Client: Which surface of the target does this binder cover? The target is an ArpU family transcriptional regulator from Paenibacillus, and the design is a 78-residue minibinder.

Target sequence: MDAKEMKTAIEKVFKSYRFHSFLNRIDVAEIPEEARLCKAIDEVVSNLDPDEQLLIRERYMKRERITDTQVYSFAFEPSISAVTYMKIRSRAFEKLLYAFSNMGLLAGEGRA

Starting binder: QIYEIEGDYDEETMAEVKKIAKEVSIMDLEDLAGDDNPVEVIGTEMSFEDGILTVRLISDHPEYPEETYLFRVIKVPQ

Modelled complex:
């Protein structure tokens, strides 16, 4: 899987996560399986390294997300280089793709 | 803006440096385009002179069809 395919797959999972996580927070969630999945995704992310968690939470999980540039310039304290940020993101993506594959969340693995 | 990237000037190390530089450049172009306006990179041109790697991305984006990114290649002592 190349870098663009990895990024697209990750973005699709977290887009769904943000939607259902919002519904859960306001007690409108009517599908317990989706609520359980959001909790499982939270658990996976909580096991990433601290710098990976900061990146993933700020760029992909929060309802009001900031850009990659904003994360490495302002969310990291001290700020980090774009190159270092890319390395952290790649490590996080590799771990997340492995976990999400085992959970059946990736586009090519069964369900829409 | 000019980025920094660790490497060396031999052909094999520069191939890896170019790969990383391209990926960083694409990331910044995607930020510039925004999440609601995906961009497809359709061409890449690179040149290296005086320790500076220049990455020129050609894309399908109507506002950013060509963007240039500069990387100073920092030699790492052994």
């Amino acid at each position: 899987m190349d870098a663009k395919e990895m990024k697209t797959a990750i973005e699709k999972v977290f887009k769904s996560y943000r939607f259902h996580s919002f519904l859960n927070r306001i007690d409108v969630a009517e599908i317990p399986e989706e609520a359980r999945l959001c909790k499982a995704i939270d658990e996976v992310v909580s096991n990433l390294d601290p710098d990976e968690q900061l990146l993933i939470r700020e760029r992909y999980m929060k309802r009001e997300r900031i850009t990659d540039t904003q994360v490495y310039s302002f969310a990291f304290e001290p700020s980090i280089s774009a190159v270092t940020y890319m390395k952290i993101r790649s490590r996080a993506f590799e771990k997340l793709l492995y976990a999400f594959s085992n959970m059946g969340l990736l586009a090519g693995e069964g369900r829409a | 803006q000019i980025y920094e990237i660790e490497g060396d000037y031999d052909e094999e190390t520069m191939a890896e440096v170019k790969k990383i530089a391209k990926e960083v450049s694409i990331m910044d172009l995607e930020d510039l385009a925004g999440d609601d306006n995906p961009v497809e990179v359709i061409g890449t041109e690179m040149s290296f002179e005086d320790g500076i790697l220049t990455v020129r991305l050609i894309s399908d984006h109507p506002e950013y069809p060509e963007e240039t990114y500069l990387f100073r290649v920092i030699k790492v002592p052994q």

Consultant: It covers a mostly helical surface with a hydrophobic patch at A82, V83 and M86, a polar stretch from T67 to Y72, and the basic residues K4, K7, R59 and R65. The binder meets it with helix 1, strand 1 and a loop. All structures here are computed models, and the binding outcomes are predictions drawn from them, not measurements. Each step is compared with the baseline, the best design so far.

Client: Is the V24Y, E40Q version a better binder than the start?

Consultant: No, it is predicted to be poorer. Binder V24 sits against target A82, V83 and M86, while loop residue E40 pairs with target K4. The variant has no reliable pose. Tyrosine may crowd the patch and glutamine removes a charge, but their effects can't be separated.

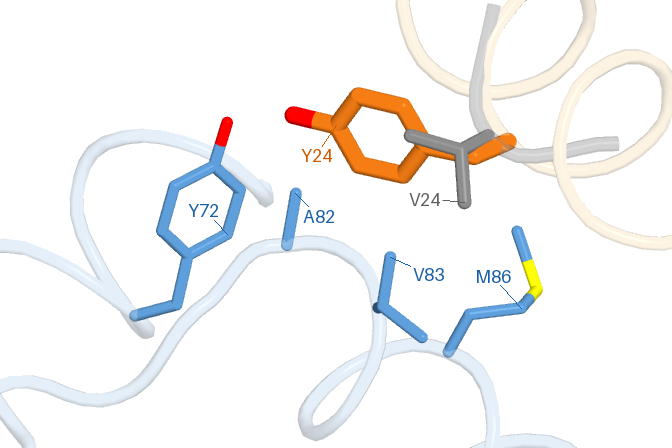
V24Y is overlaid on the earlier pose, with the old side chain gray, the new one orange, and target Y72, A82, V83 and M86 blue. Throughout, dashed lines are the polar contacts of just the one model drawn; only those that persist from model to model count as bonds in the text.

Client: Does E4I with D31P bind less or more avidly?

Consultant: Far less avidly, by prediction, with no dependable pose. Binder E4 on strand 1 only grazes target V83, whereas D31 hydrogen-bonds to target T69 and the backbone of D68 and T69. Proline cannot replace those bonds and may distort helix 1, making it the likelier cause.

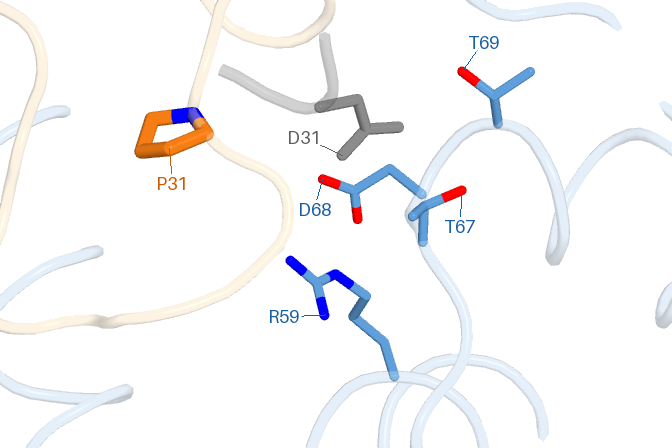
D31P is overlaid on the earlier pose near target R59, T67, D68 and T69.

Client: If we swap in D28N, does the binder hold on any differently?

Consultant: Not really; the predicted hold is about the same, so the baseline stays. Binder D28, on helix 1, hydrogen-bonds to target Y72, while asparagine only brushes T69 and Y72. That suggests the aspartate's bond contributes little.

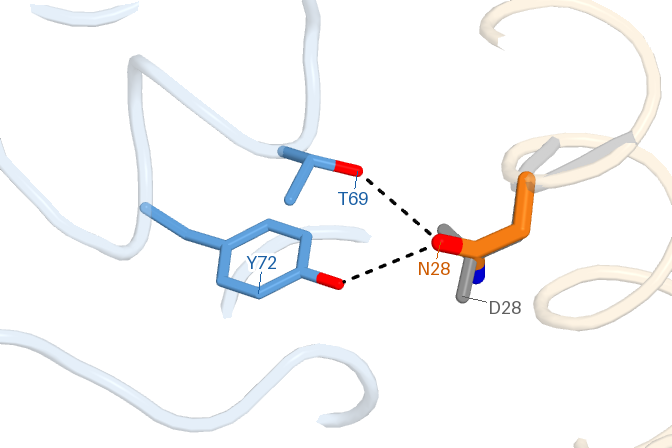
D28N is shown with target T69 and Y72.

Client: Does V24R with E30W bind better or worse?

Consultant: Far worse; predicted binding drops sharply, and the binder can't be placed with confidence. Arginine would bring a long, charged side chain into the hydrophobic patch that valine fits. Tryptophan also gives up the salt bridge from binder E30 to target K7. Either could be costly.

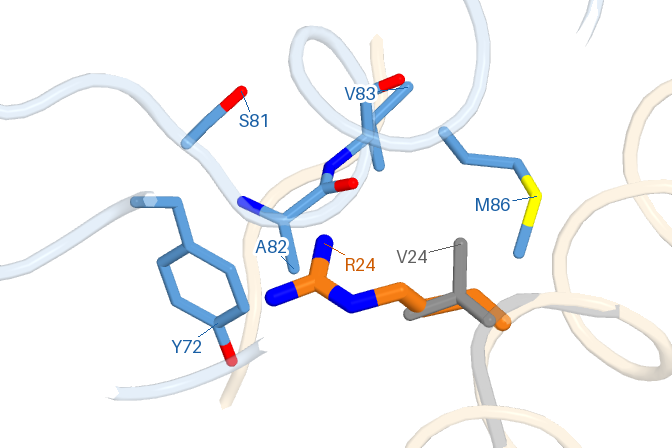
V24R is overlaid on the earlier pose near target Y72, A82, V83 and M86.

Client: Do D28S and D31F make it bind better?

Consultant: No, it is expected to bind far worse, and no clear pose emerges. Both aspartates make hydrogen bonds in the baseline. Since position 28 tolerates asparagine, suspicion falls on phenylalanine, which cannot bond to the target backbone as D31 does, though neither mutation is isolated.

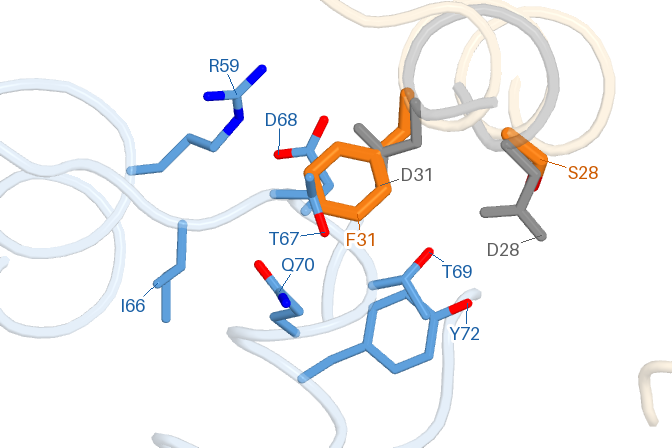
D28S and D31F are overlaid on the earlier pose near target T67, D68, T69 and Y72.

Client: How would you characterise the outcome of D28E?

Consultant: Greatly improved predicted binding, and this becomes the baseline. Glutamate hydrogen-bonds to target Y72 just as aspartate does, so the contacts alone don't explain the gain. The charge is the same, but an extra methylene may let the carboxylate reach the tyrosine with less strain.

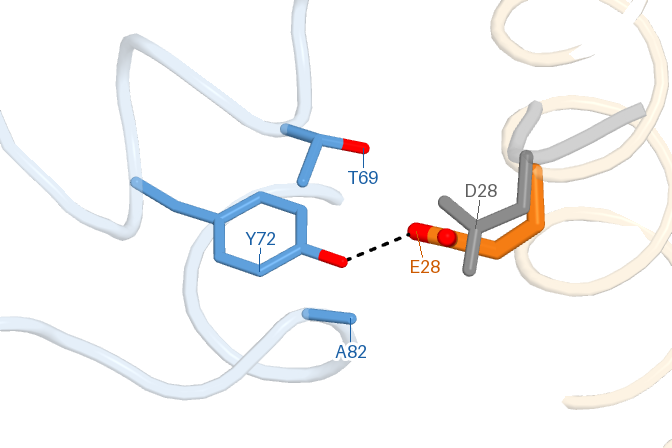
D28E is shown with target T69, Y72 and A82.

Client: Is the D8N, T13S version a better binder than that baseline?

Consultant: Yes, it is predicted to be better, and both mutations carry forward. Binder position 8 lies in a loop and 13 in helix 1. Neither touches the target consistently, before or after, so the contacts leave this gain unexplained.

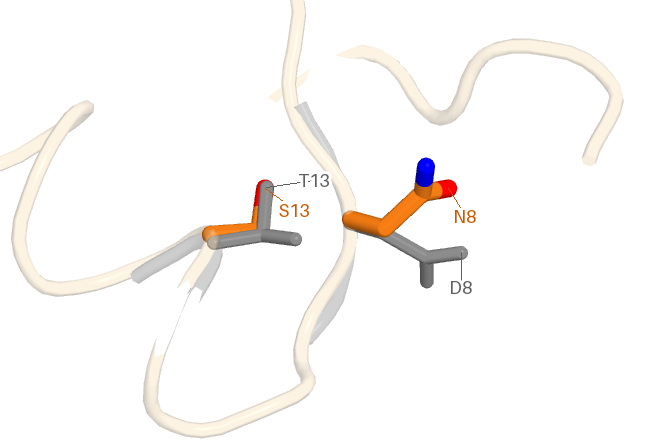
D8N and T13S are shown with no target residue close enough to draw.

Client: Does E28A with D35N bind less or more avidly?

Consultant: Far less avidly in the prediction, with no trustworthy pose. In this baseline, binder E28 hydrogen-bonds to target T69 and Y72, and loop residue D35 forms salt bridges with target R59 and R65. Alanine cannot make those hydrogen bonds and asparagine has no charge, so two polar anchors probably weaken together.

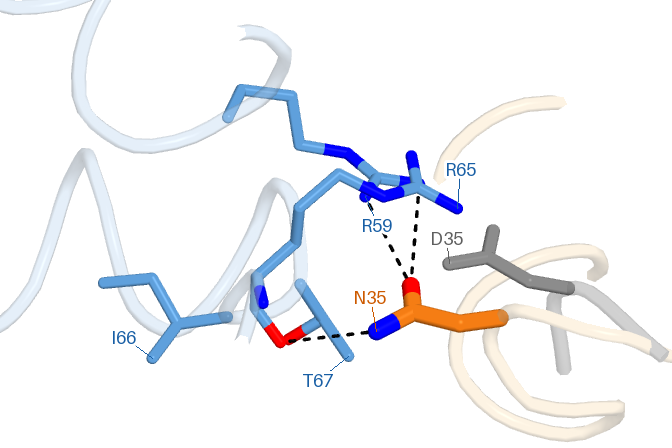
D35N is shown with target R59, R65, I66 and T67.

Client: Does swapping in E63K change the hold?

Consultant: Not really; the computed hold is much as before, and the mutation is not kept. This binder loop position has no lasting target contact with either side chain, which may be why it tolerates a charge reversal.

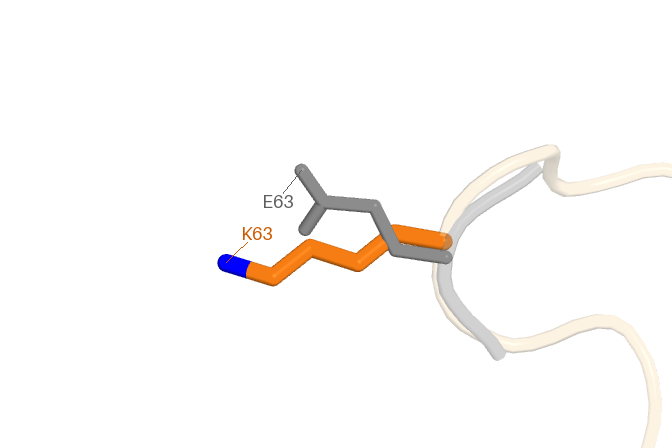
E63K is shown with no target residue close enough to draw.

Client: I'm considering I5E with E28D. Better or worse?

Consultant: Far worse, by prediction. Binder position 5, on strand 1, still rests on target V83 and gains a salt bridge to K87. Position 28, however, loses its hydrogen bonds to target T69 and Y72 and merely skims T69. Undoing the earlier lengthening probably hurts, and a charge beside hydrophobic V83 may add to the cost despite the new bridge.

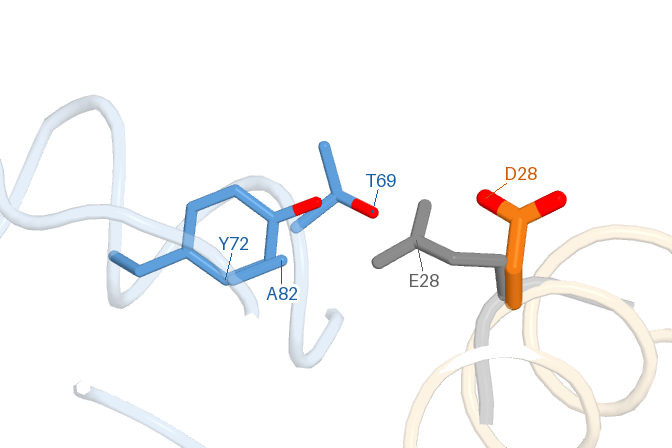
E28D is shown with target T69, Y72 and A82.

Client: Do D60N and I74S make it bind better?

Consultant: No, modelled binding is worse. Neither binder position, 60 in a loop or 74 on strand 4, steadily contacts the target in either version. Elsewhere, binder E40 loses its salt bridge to target K4. An indirect effect through the binder's fold is possible, but the contacts don't establish it.

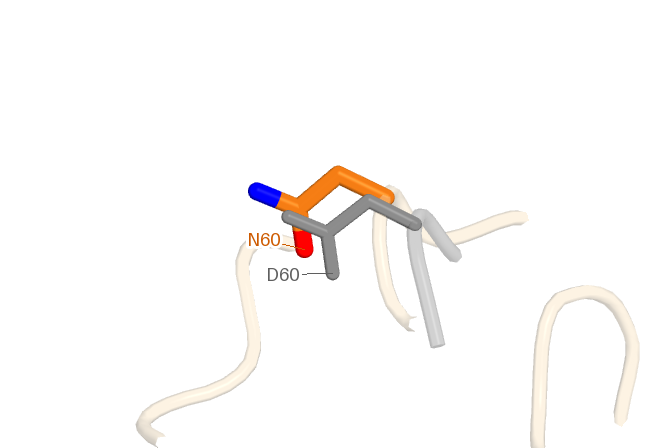
D60N is shown with no target residue close enough to draw.

Client: What is the outcome of D35Y with F71L?

Consultant: Severely impaired predicted binding, with the pose left uncertain. Tyrosine removes the negative charge that binder D35 offers target R59 and R65. Binder F71, on strand 4, lies against target V83, and the smaller leucine may fill that space poorly. Both could contribute.

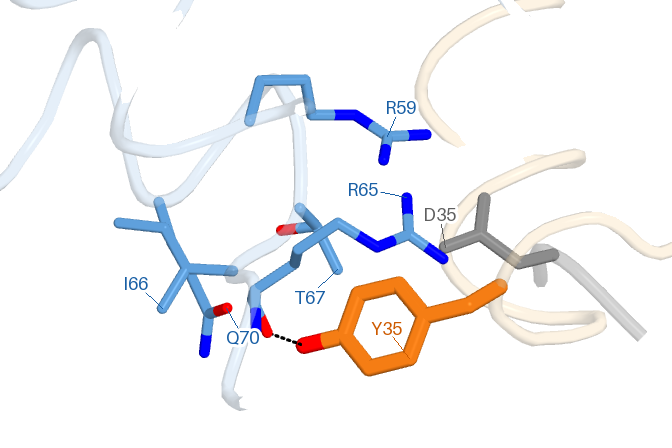
D35Y is shown with target R59, R65, T67 and Q70.

Client: Is the E23W, D31Y version a better binder?

Consultant: No, it is predicted to be far poorer. On helix 1, binder E23 touches target A3 and M86, and tryptophan adds K7 and R89. Binder K19 also gains a salt bridge to target E94, and binder I20 meets M86 and K87. But Y31 loses the aspartate's hydrogen bonds and hardly reaches target T69, while binder Y3, E28 and D35 lose their links to target A82, Y72 and R59, respectively. The new contacts apparently can't make up for the old.

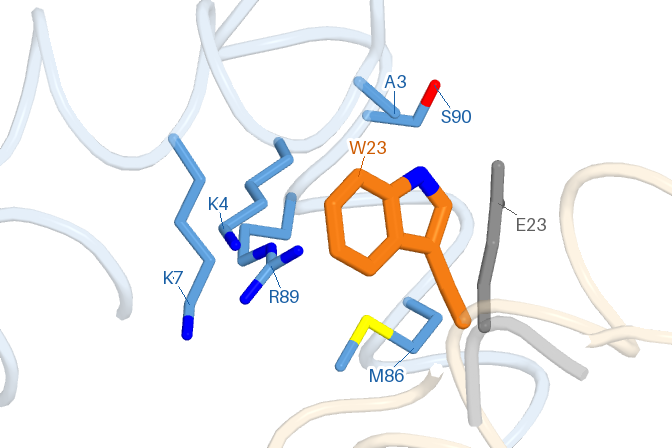
E23W is shown with target A3, K7, M86 and R89.

Client: Does E23F alone bind less or more avidly?

Consultant: Far less avidly, as modelled. Glutamate lies along target A3 and M86, while the phenylalanine variant has no convincing pose. This isolates position 23: despite its hydrophobic neighbours, it may need a flexible side chain with a charged tip rather than a rigid ring.

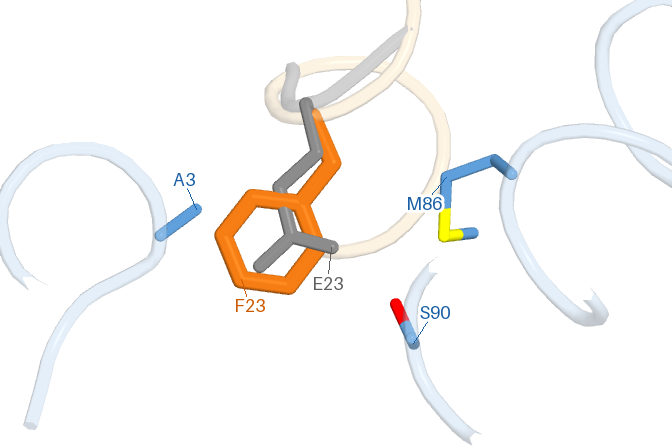
E23F is shown with target A3, M86 and S90.

Client: With I5V, does the binder hold on any differently?

Consultant: Not really; the expected hold is the same, and isoleucine stays. Valine keeps the contact with target V83, and binder I20 now settles against V83 too. A slightly smaller hydrophobic side chain seems sufficient here.

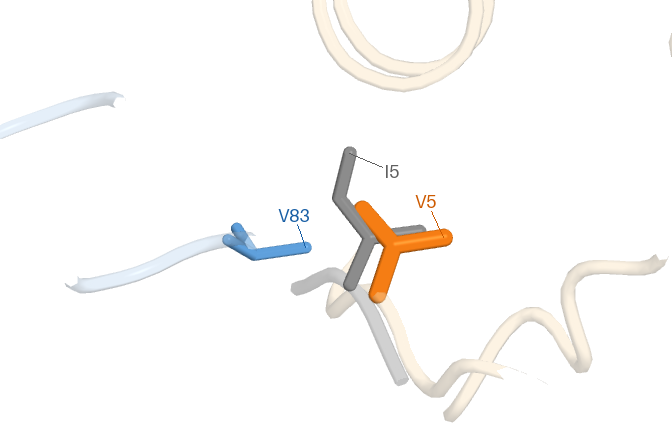
I5V is shown with target V83.

Client: Does I20L with K75P bind better or worse?

Consultant: Better; predicted binding improves, and both join the baseline. On helix 1, binder I20 only grazes target V83 and K87, whereas leucine nestles against V83, M86 and K87. Branching farther from the backbone may suit this patch. Loop position 75 makes no steady target contact either way, but proline could help indirectly, so leucine can't take sole credit.

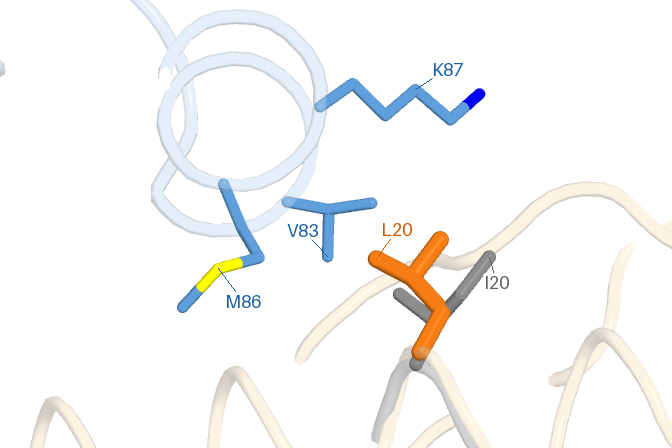
I20L is shown with target V83, M86 and K87.

Client: Do E23I and D31L make it bind better?

Consultant: No, computed binding is far worse, with no reliable placement. Leucine is close to aspartate in size but cannot reproduce its hydrogen bonds to target D68 and T69. Isoleucine also replaces the flexible glutamate beside target A3 and M86, so either mutation may be responsible.

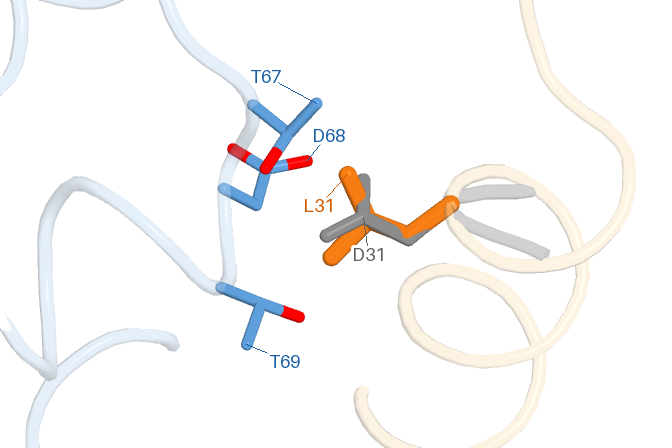
D31L is overlaid on the earlier pose near target T67, D68 and T69.

Client: How would you characterise E28W with E30Y?

Consultant: Strongly impaired binding, by prediction. Binder W28 still hydrogen-bonds to target Y72 and adds contact with A82. Binder Y30 leans on target K7 but lacks glutamate's salt bridges to K4 and K7. Binder Y3 also loses target A82, and L20 loses V83, suggesting that the rings disturb the fit as well as removing charge.

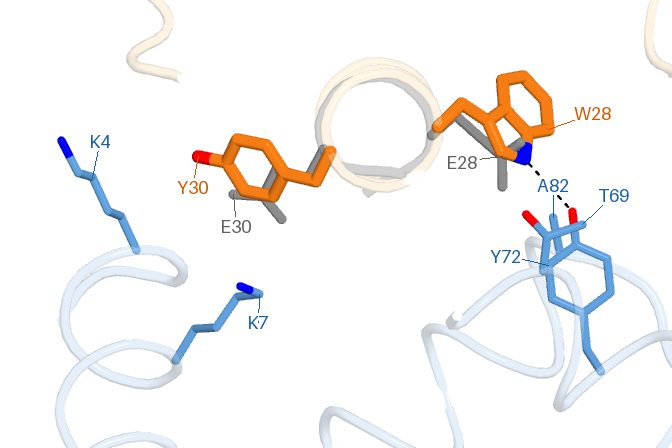
E28W and E30Y are shown with target K4, K7, T69, Y72 and A82.

Client: Which design is best overall?

Consultant: The one carrying D8N, T13S, I20L, D28E and K75P. It is predicted to bind far better than the start, and its interface is modelled with confidence.

Final binder: QIYEIEGNYDEESMAEVKKLAKEVSIMELEDLAGDDNPVEVIGTEMSFEDGILTVRLISDHPEYPEETYLFRVIPVPQ

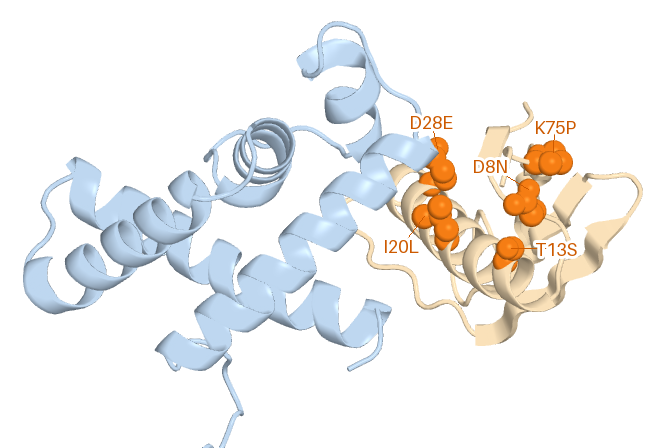
The final complex shows the target in pale blue and the binder in pale orange, with side chains that differ from the start as orange spheres.

Client: So what does this target want from a binder?

Consultant: The predictions favor a hydrophobic centre bordered by acidic side chains. Binder L20 and V24 cover target V83 and M86, with isoleucine or valine at position 5 also meeting V83. Binder Y3 sits on target A82, and M27 against D68, Y72, Y85 and M86, though neither position is varied.

Around that centre, they favor glutamate at binder position 28, bonded to target Y72, the clearest single gain. They also favor keeping binder E23 beside target A3 and M86, D31 at the backbone of D68 and T69, E30 facing K4 and K7, and D35 facing R59 and R65. The evidence for those last three comes from paired mutations.

They argue against phenylalanine at 23 and, less directly, against bulky residues at 24 or replacing the acidic anchors with aromatic or aliphatic side chains. In these models, extra contacts bring no net gain when existing hydrogen bonds or salt bridges are lost in exchange.